# Side-chain replacements in a minibinder against ribosomal protein bS6

The binder covered a sheet of strands on small ribosomal subunit protein bS6 from Acidobacteriota, together with an adjoining loop and a helical stretch. This surface mixed hydrophobic side chains with acidic and basic ones. The starting design was a helical minibinder of 76 residues that laid its second helix across the sheet.

Target sequence: MSRKYEVMYIVRPDLEEADLDKLVEGFEKNVTDGGGEVVSTEKMGRRRLAYTVRKFNDGIYVLMTIIAPGALVGEIERRLRVSEQVIKFITVRIDEEEKRLSKIKAIRDTKVKRSTSTESGEPAPAEAAPVEPAAV

Starting binder sequence: SEEEMEEIIRKYPEVALVALEFRFRRMRAYGLLTEEDKAAIEAAIREAARLIRADPERTIAILRAIQRRMREAEGR

Computed backbone of the complex, before any changes:
Amino acid sequence: MSRKYEVMYIVRPDLEEADLDKLVEGFEKNVTDGGGEVVSTEKMGRRRLAYTVRKFNDGIYVLMTIIAPGALVGEIERRLRVSEQVIKFITVRIDEEEKRLSKIKAIRDTKVKRSTSTESGEPAPAEAAPVEPAAV
Amino acid sequence: SEEEMEEIIRKYPEVALVALEFRFRRMRAYGLLTEEDKAAIEAAIREAARLIRADPERTIAILRAIQRRMREAEGR
């Protein structure tokens, strides 16, 4: 069964942009060839490491968000582990977190009316011009 | 999970920082953060990034505070 994952990997900092692009595209291809979907990839730029890893003090961080079955994620992690350019990676499953946040938002949207019910002090302006949301 | 995040904070604070930044972006996108929350978390993220090599123990404490603040915001 497919789940949503954030796959974050850290690339050695001495990699040129063209080589970084090829590496990123390679991992994306591994996902799509395996029947998964790449939702997005974000290059987060160069960031410091907490301690030196393989003589590097910095790394280039990449976040790849995918929808894939667990077996495909395992294969992607195997490829990350053997890549010479990847110094660290971690995978986080986020579909349950997104469901939880969506539920919290829905509950709060339902409760928004409480803030317009009374209160003693200065009520928020209750005046509503009819608020037609601007079309987007 | 929260427990998984706590272990990452302890073992891989540089990865935890990025993961918490992304969780922050998600919570912000869902409208679950007050302006005070956003300002505090953004400041904390910057501070953790600045201290990540110089003061690892303080960095871990900051990351835990970011996590706690987001958890509190979810509970409001």

None of these binders was made or assayed, and all structures and outcomes are computed predictions. Each round made one replacement in the current lead, the best design up to that point, and was judged against it.

## The target's helix and the loop around Ala50

In round 1, the binder replacement Arg23Trp decreased predicted affinity. Arg23, in the second helix, had rested against target Glu97 and formed a salt bridge with it. Tryptophan offered only a hydrogen bond, and binder Arg26 also lost its bridge to Glu97, which suggested that this acidic spot preferred positive partners.

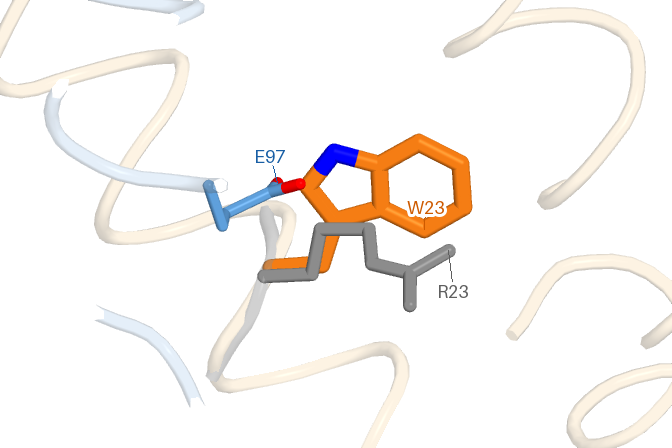
Arg23Trp beside target Glu97, with the old side chain in gray, the new one in orange and the target in blue. Throughout, dashed lines are the polar contacts of just the one model drawn; the discussion ignores those that don't recur across predictions.

Glu14Asp, in round 2, increased predicted affinity and was carried forward. Glutamate, near the start of the second helix, had simply leaned on target Ala50. Aspartate lay against both Leu49 and Ala50, hydrogen-bonded to the Ala50 backbone and formed a salt bridge with target Lys88. The shorter side chain apparently placed the same charge where these partners could use it.

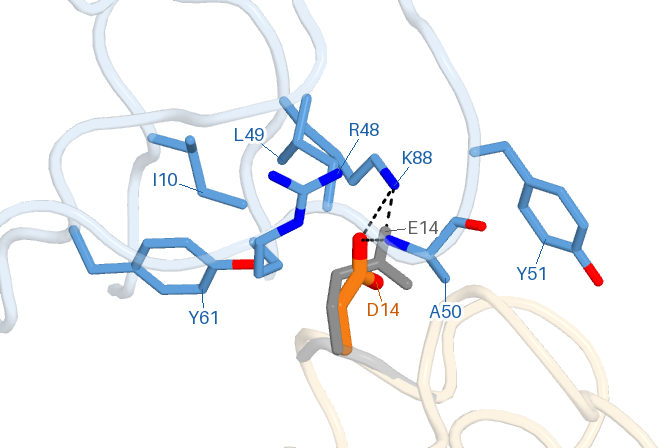
Glu14Asp among target Leu49, Ala50, Tyr61 and Lys88.

Round 3 introduced Ile52Lys in the binder's third helix, and the variant was predicted to bind more weakly. Isoleucine had packed against target Ala50, whereas lysine found no lasting partner. Binder Leu32 gained contact with target Lys105, but that evidently did not offset the lost hydrophobic packing.

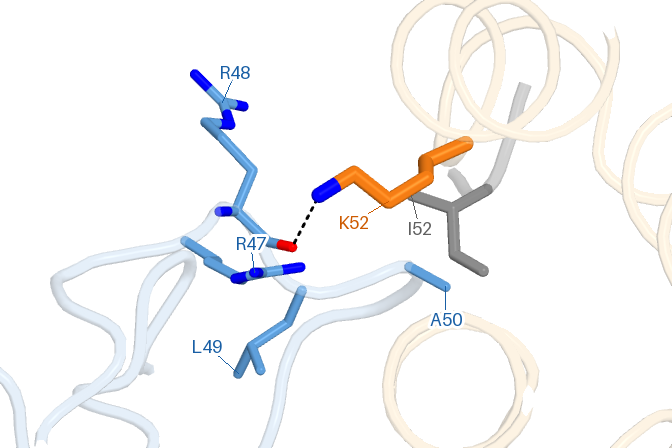
Ile52Lys near target Arg48, Leu49 and Ala50.

## The sheet around target Ile90

Ile8Leu, tried in the first helix in round 4, left predicted affinity about the same and was not retained. Both isomers touched target Ile90, so the position of the branch seemed to matter little.

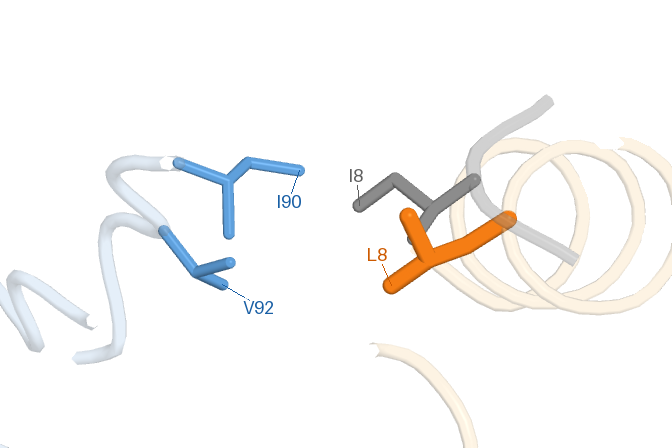
Ile8Leu next to target Ile90 and Val92.

In round 5, Val15Phe was predicted to stabilize the complex greatly, and the variant became the current lead. From the second helix, valine had reached target Met8 and Ile90. Phenylalanine kept those contacts and extended to Ile10, Lys88 and Phe89, probably because its flat ring covered nonpolar surface that valine left open. Nearby, binder Asp14 gained contact with target Tyr61, while binder Val18 lost contact with target Arg47.

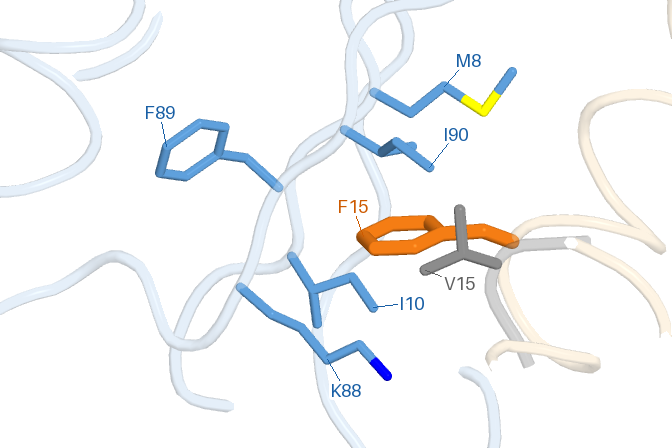
Val15Phe with target Met8, Ile10, Lys88, Phe89 and Ile90.

## Target Arg48 and the adjoining loop

Round 6 placed Ala54Glu in the third helix, with no appreciable change in predicted binding. Alanine had made no steady contact, and glutamate formed a salt bridge with target Arg48. An ion pair at the rim may barely repay the cost of displacing water, and the current lead kept alanine.

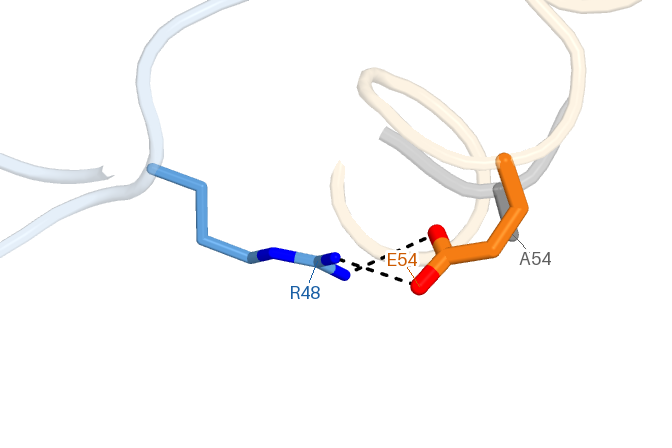
Ala54Glu opposite target Arg48.

Predicted affinity decreased with the neighbouring replacement Arg53Trp in round 7. Arginine had hydrogen-bonded to target Thr52, Asn57 and the backbone of Leu49. Tryptophan still lay along the loop but made none of these bonds, implying that covering the loop was worth less than satisfying its polar groups.

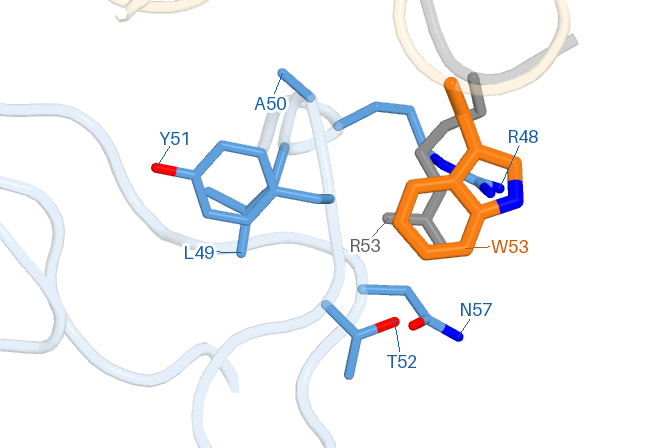
Arg53Trp along target Arg48 to Thr52, with Asn57.

With Asp14Ser, in round 8, the binder was predicted to bind far more weakly. Serine preserved the hydrogen bond to the target's Ala50 backbone but gave up the Lys88 salt bridge and the packing against Leu49, Ala50 and Tyr61. Taken with the glutamate comparison, this suggested that the position needed both the charge and the length of aspartate.

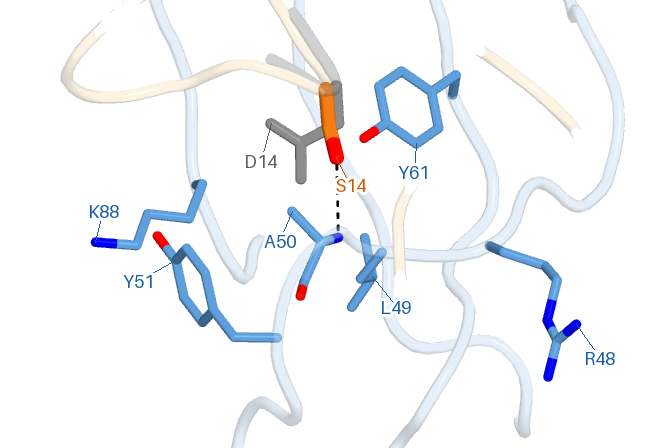
Asp14Ser with target Leu49, Ala50, Tyr61 and Lys88.

## The sheet around target Met8 and the interface margins

Ala19Tyr, the second-helix replacement of round 9, was predicted to destabilize the complex substantially. Alanine had only grazed target Met8, while tyrosine pressed against Met8 and Val92. However, binder Asp14 lost contact with target Tyr61, and binder Arg26 with target Ile94. The bulky ring may have kept the helix from seating closely.

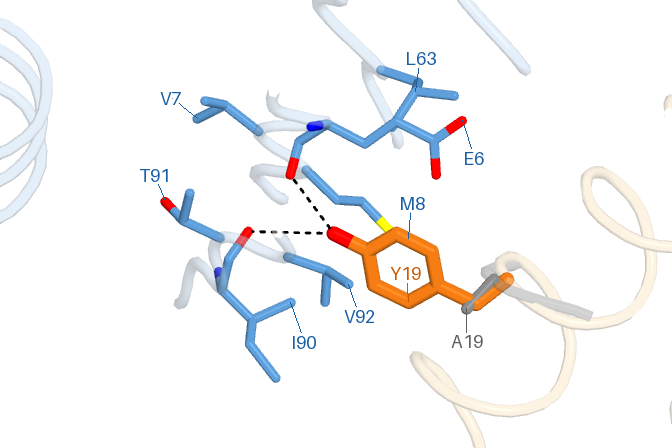
Ala19Tyr over target Met8, Val92 and neighbouring residues.

In round 10, Phe15Trp sharply decreased predicted affinity. Tryptophan touched the same target residues as phenylalanine, so its own contacts did not explain the result. Binder Ile8 parted from target Ile90 and binder Asp14 from target Tyr61, hinting that the larger ring was accommodated at its neighbours' expense.

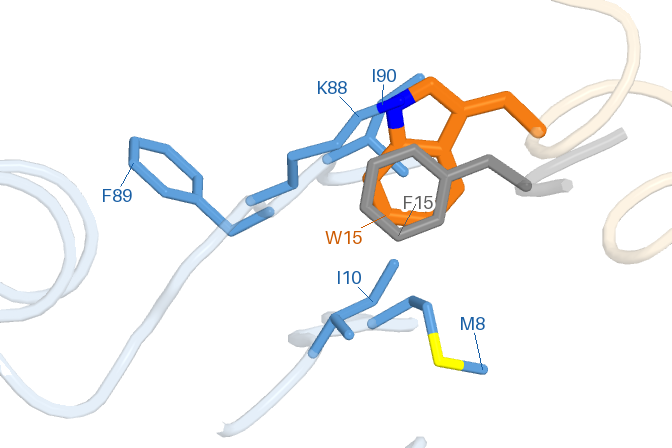
Phe15Trp amid target Met8, Ile10, Lys88, Phe89 and Ile90.

Predicted binding was essentially unchanged by Arg28Lys in round 11. Although this position lay in the second helix, neither side chain engaged the target steadily. The positive charge was conserved, and the replacement was not kept.

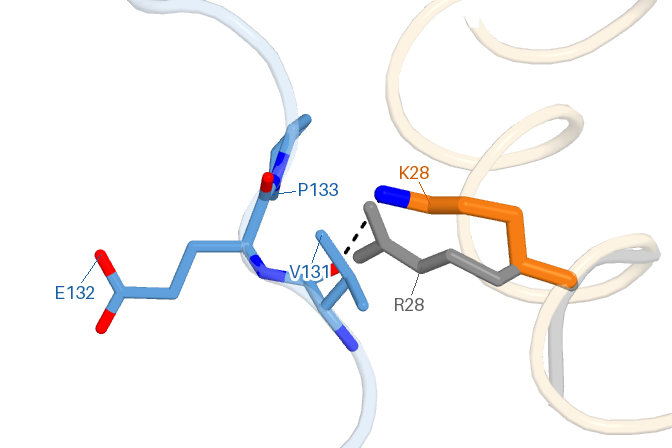
Arg28Lys with target Val131, Glu132 and Pro133.

The Phe15Tyr variant of round 12 was predicted to bind much more weakly. Tyrosine held on to target Met8 and Ile90 but lost Ile10, Lys88 and Phe89, and binder Asp14 again left target Tyr61. The added hydroxyl was probably hard to fit into a snug, largely nonpolar site.

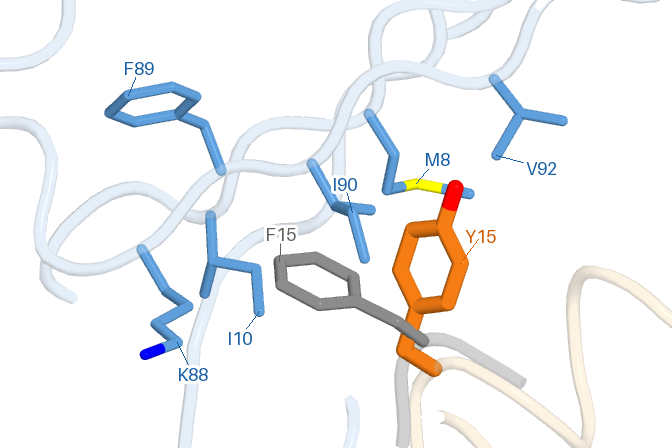
Phe15Tyr near target Met8, Ile10, Lys88, Phe89 and Ile90.

Round 13 reversed a charge in the third helix with Glu35Arg, and predicted affinity held roughly level. Neither residue had a stable partner on the target, which was consistent with that indifference. Glutamate stayed in the current lead.

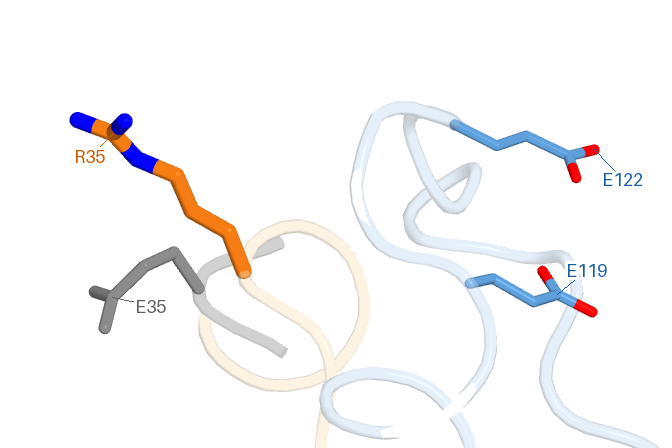
Glu35Arg with target Glu119 and Glu122.

Gly75Arg, in round 14, made little difference to predicted binding and was not adopted. At this end of the fourth helix, glycine and arginine alike only brushed target Arg108, so the long side chain added no firm contact.

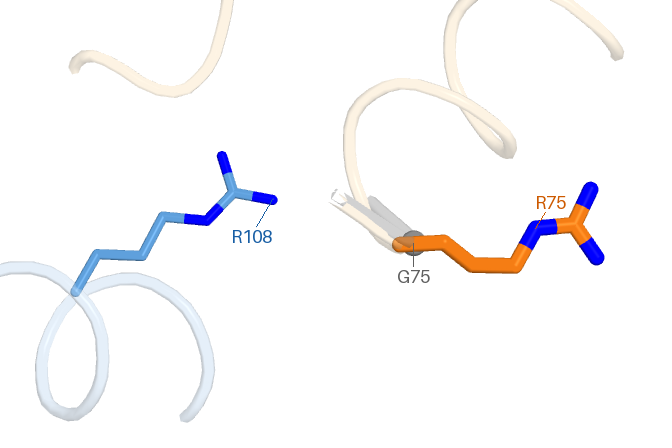
Gly75Arg beside target Arg108.

In round 15, Phe15Ile brought a large decrease in predicted affinity. Isoleucine reached target Ile10, Lys88 and Ile90 but not Met8 or Phe89, and the contact between binder Asp14 and target Tyr61 disappeared. Hydrophobicity alone seemed insufficient, since neither isoleucine nor valine spanned the patch as the phenyl ring did.

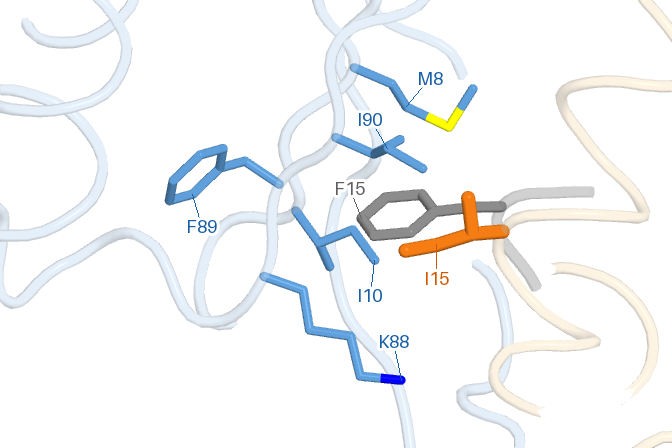
Phe15Ile among target Met8, Ile10, Lys88, Phe89 and Ile90.

## The loop edge and the strands near target Leu63

Ile52Ala was predicted to destabilize the complex markedly in round 16. Isoleucine had been seated against target Arg48 and Ala50, whereas alanine scarcely reached Arg48. The binder shifted on the target, and its Arg53 lost the hydrogen bond to target Thr52. Together with the lysine result, this pointed to a need for hydrophobic bulk to brace the third helix.

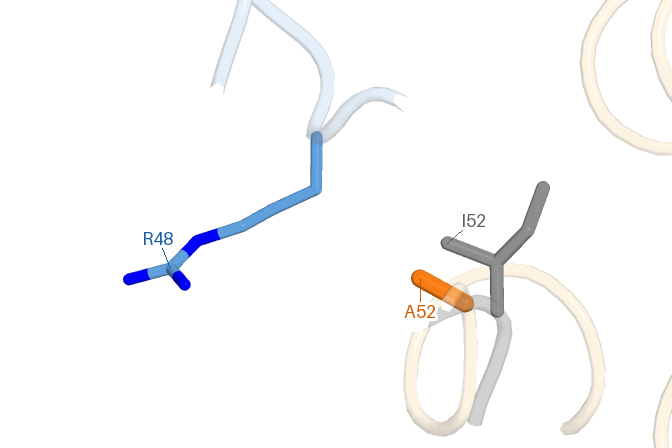
Ile52Ala near target Arg48, with the previous binder superimposed on the new pose.

Round 17 introduced Phe22Gln in the second helix; the variant was predicted to bind more tightly and became the current lead. Phenylalanine had contacted target Glu42, Met44 and Leu63. Glutamine kept Leu63 and exchanged the others for Glu6. A polar amide may have suited this acid-bordered part of the sheet better than a ring, although no new hydrogen bond appeared to account for the gain.

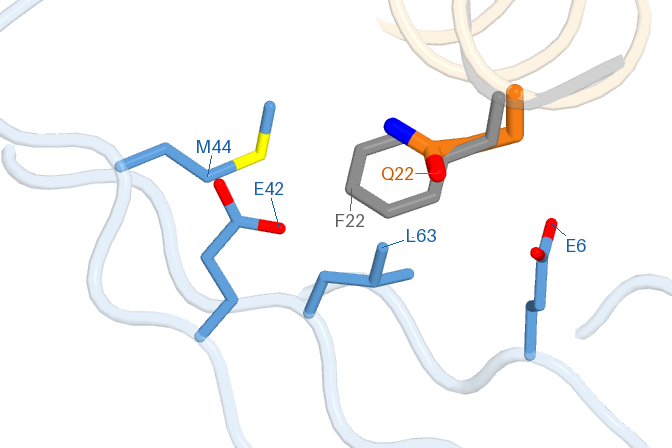
Phe22Gln with target Glu6, Glu42, Met44 and Leu63.

## The interface as a whole

The best design overall carried Glu14Asp, Val15Phe and Phe22Gln. It was predicted to bind far more tightly than the starting design, and its interface was modelled with confidence.

Final binder sequence: SEEEMEEIIRKYPDFALVALEQRFRRMRAYGLLTEEDKAAIEAAIREAARLIRADPERTIAILRAIQRRMREAEGR

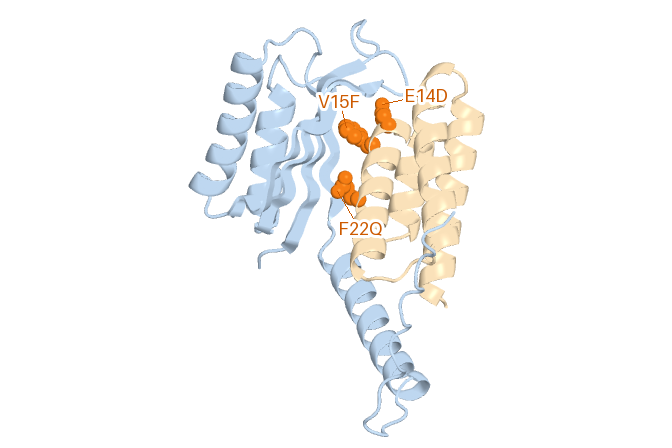
The final complex, with the target in pale blue, the binder in pale orange and the side chains that differ from the start as orange spheres.

The predictions favored a binder anchored by Phe15 on the target's hydrophobic patch around Met8, Ile10 and Ile90, with binder Asp14 linking the target's Ala50 backbone to Lys88. Against the target's loop, they preferred a bulky hydrophobic residue at binder position 52 and a hydrogen-bonding arginine at 53. Along the second helix, they favored a small residue at 19, glutamine over phenylalanine at 22, and arginine at 23 facing target Glu97.

The predictions disfavored larger, hydroxylated or branched aliphatic side chains at binder position 15, a longer acid or a small neutral residue at 14, tyrosine at 19, lysine or alanine at 52, and tryptophan in place of Arg23 or Arg53. The replacements tried at positions 8, 28, 35, 54 and 75 offered no clear predicted benefit, even where a new salt bridge formed.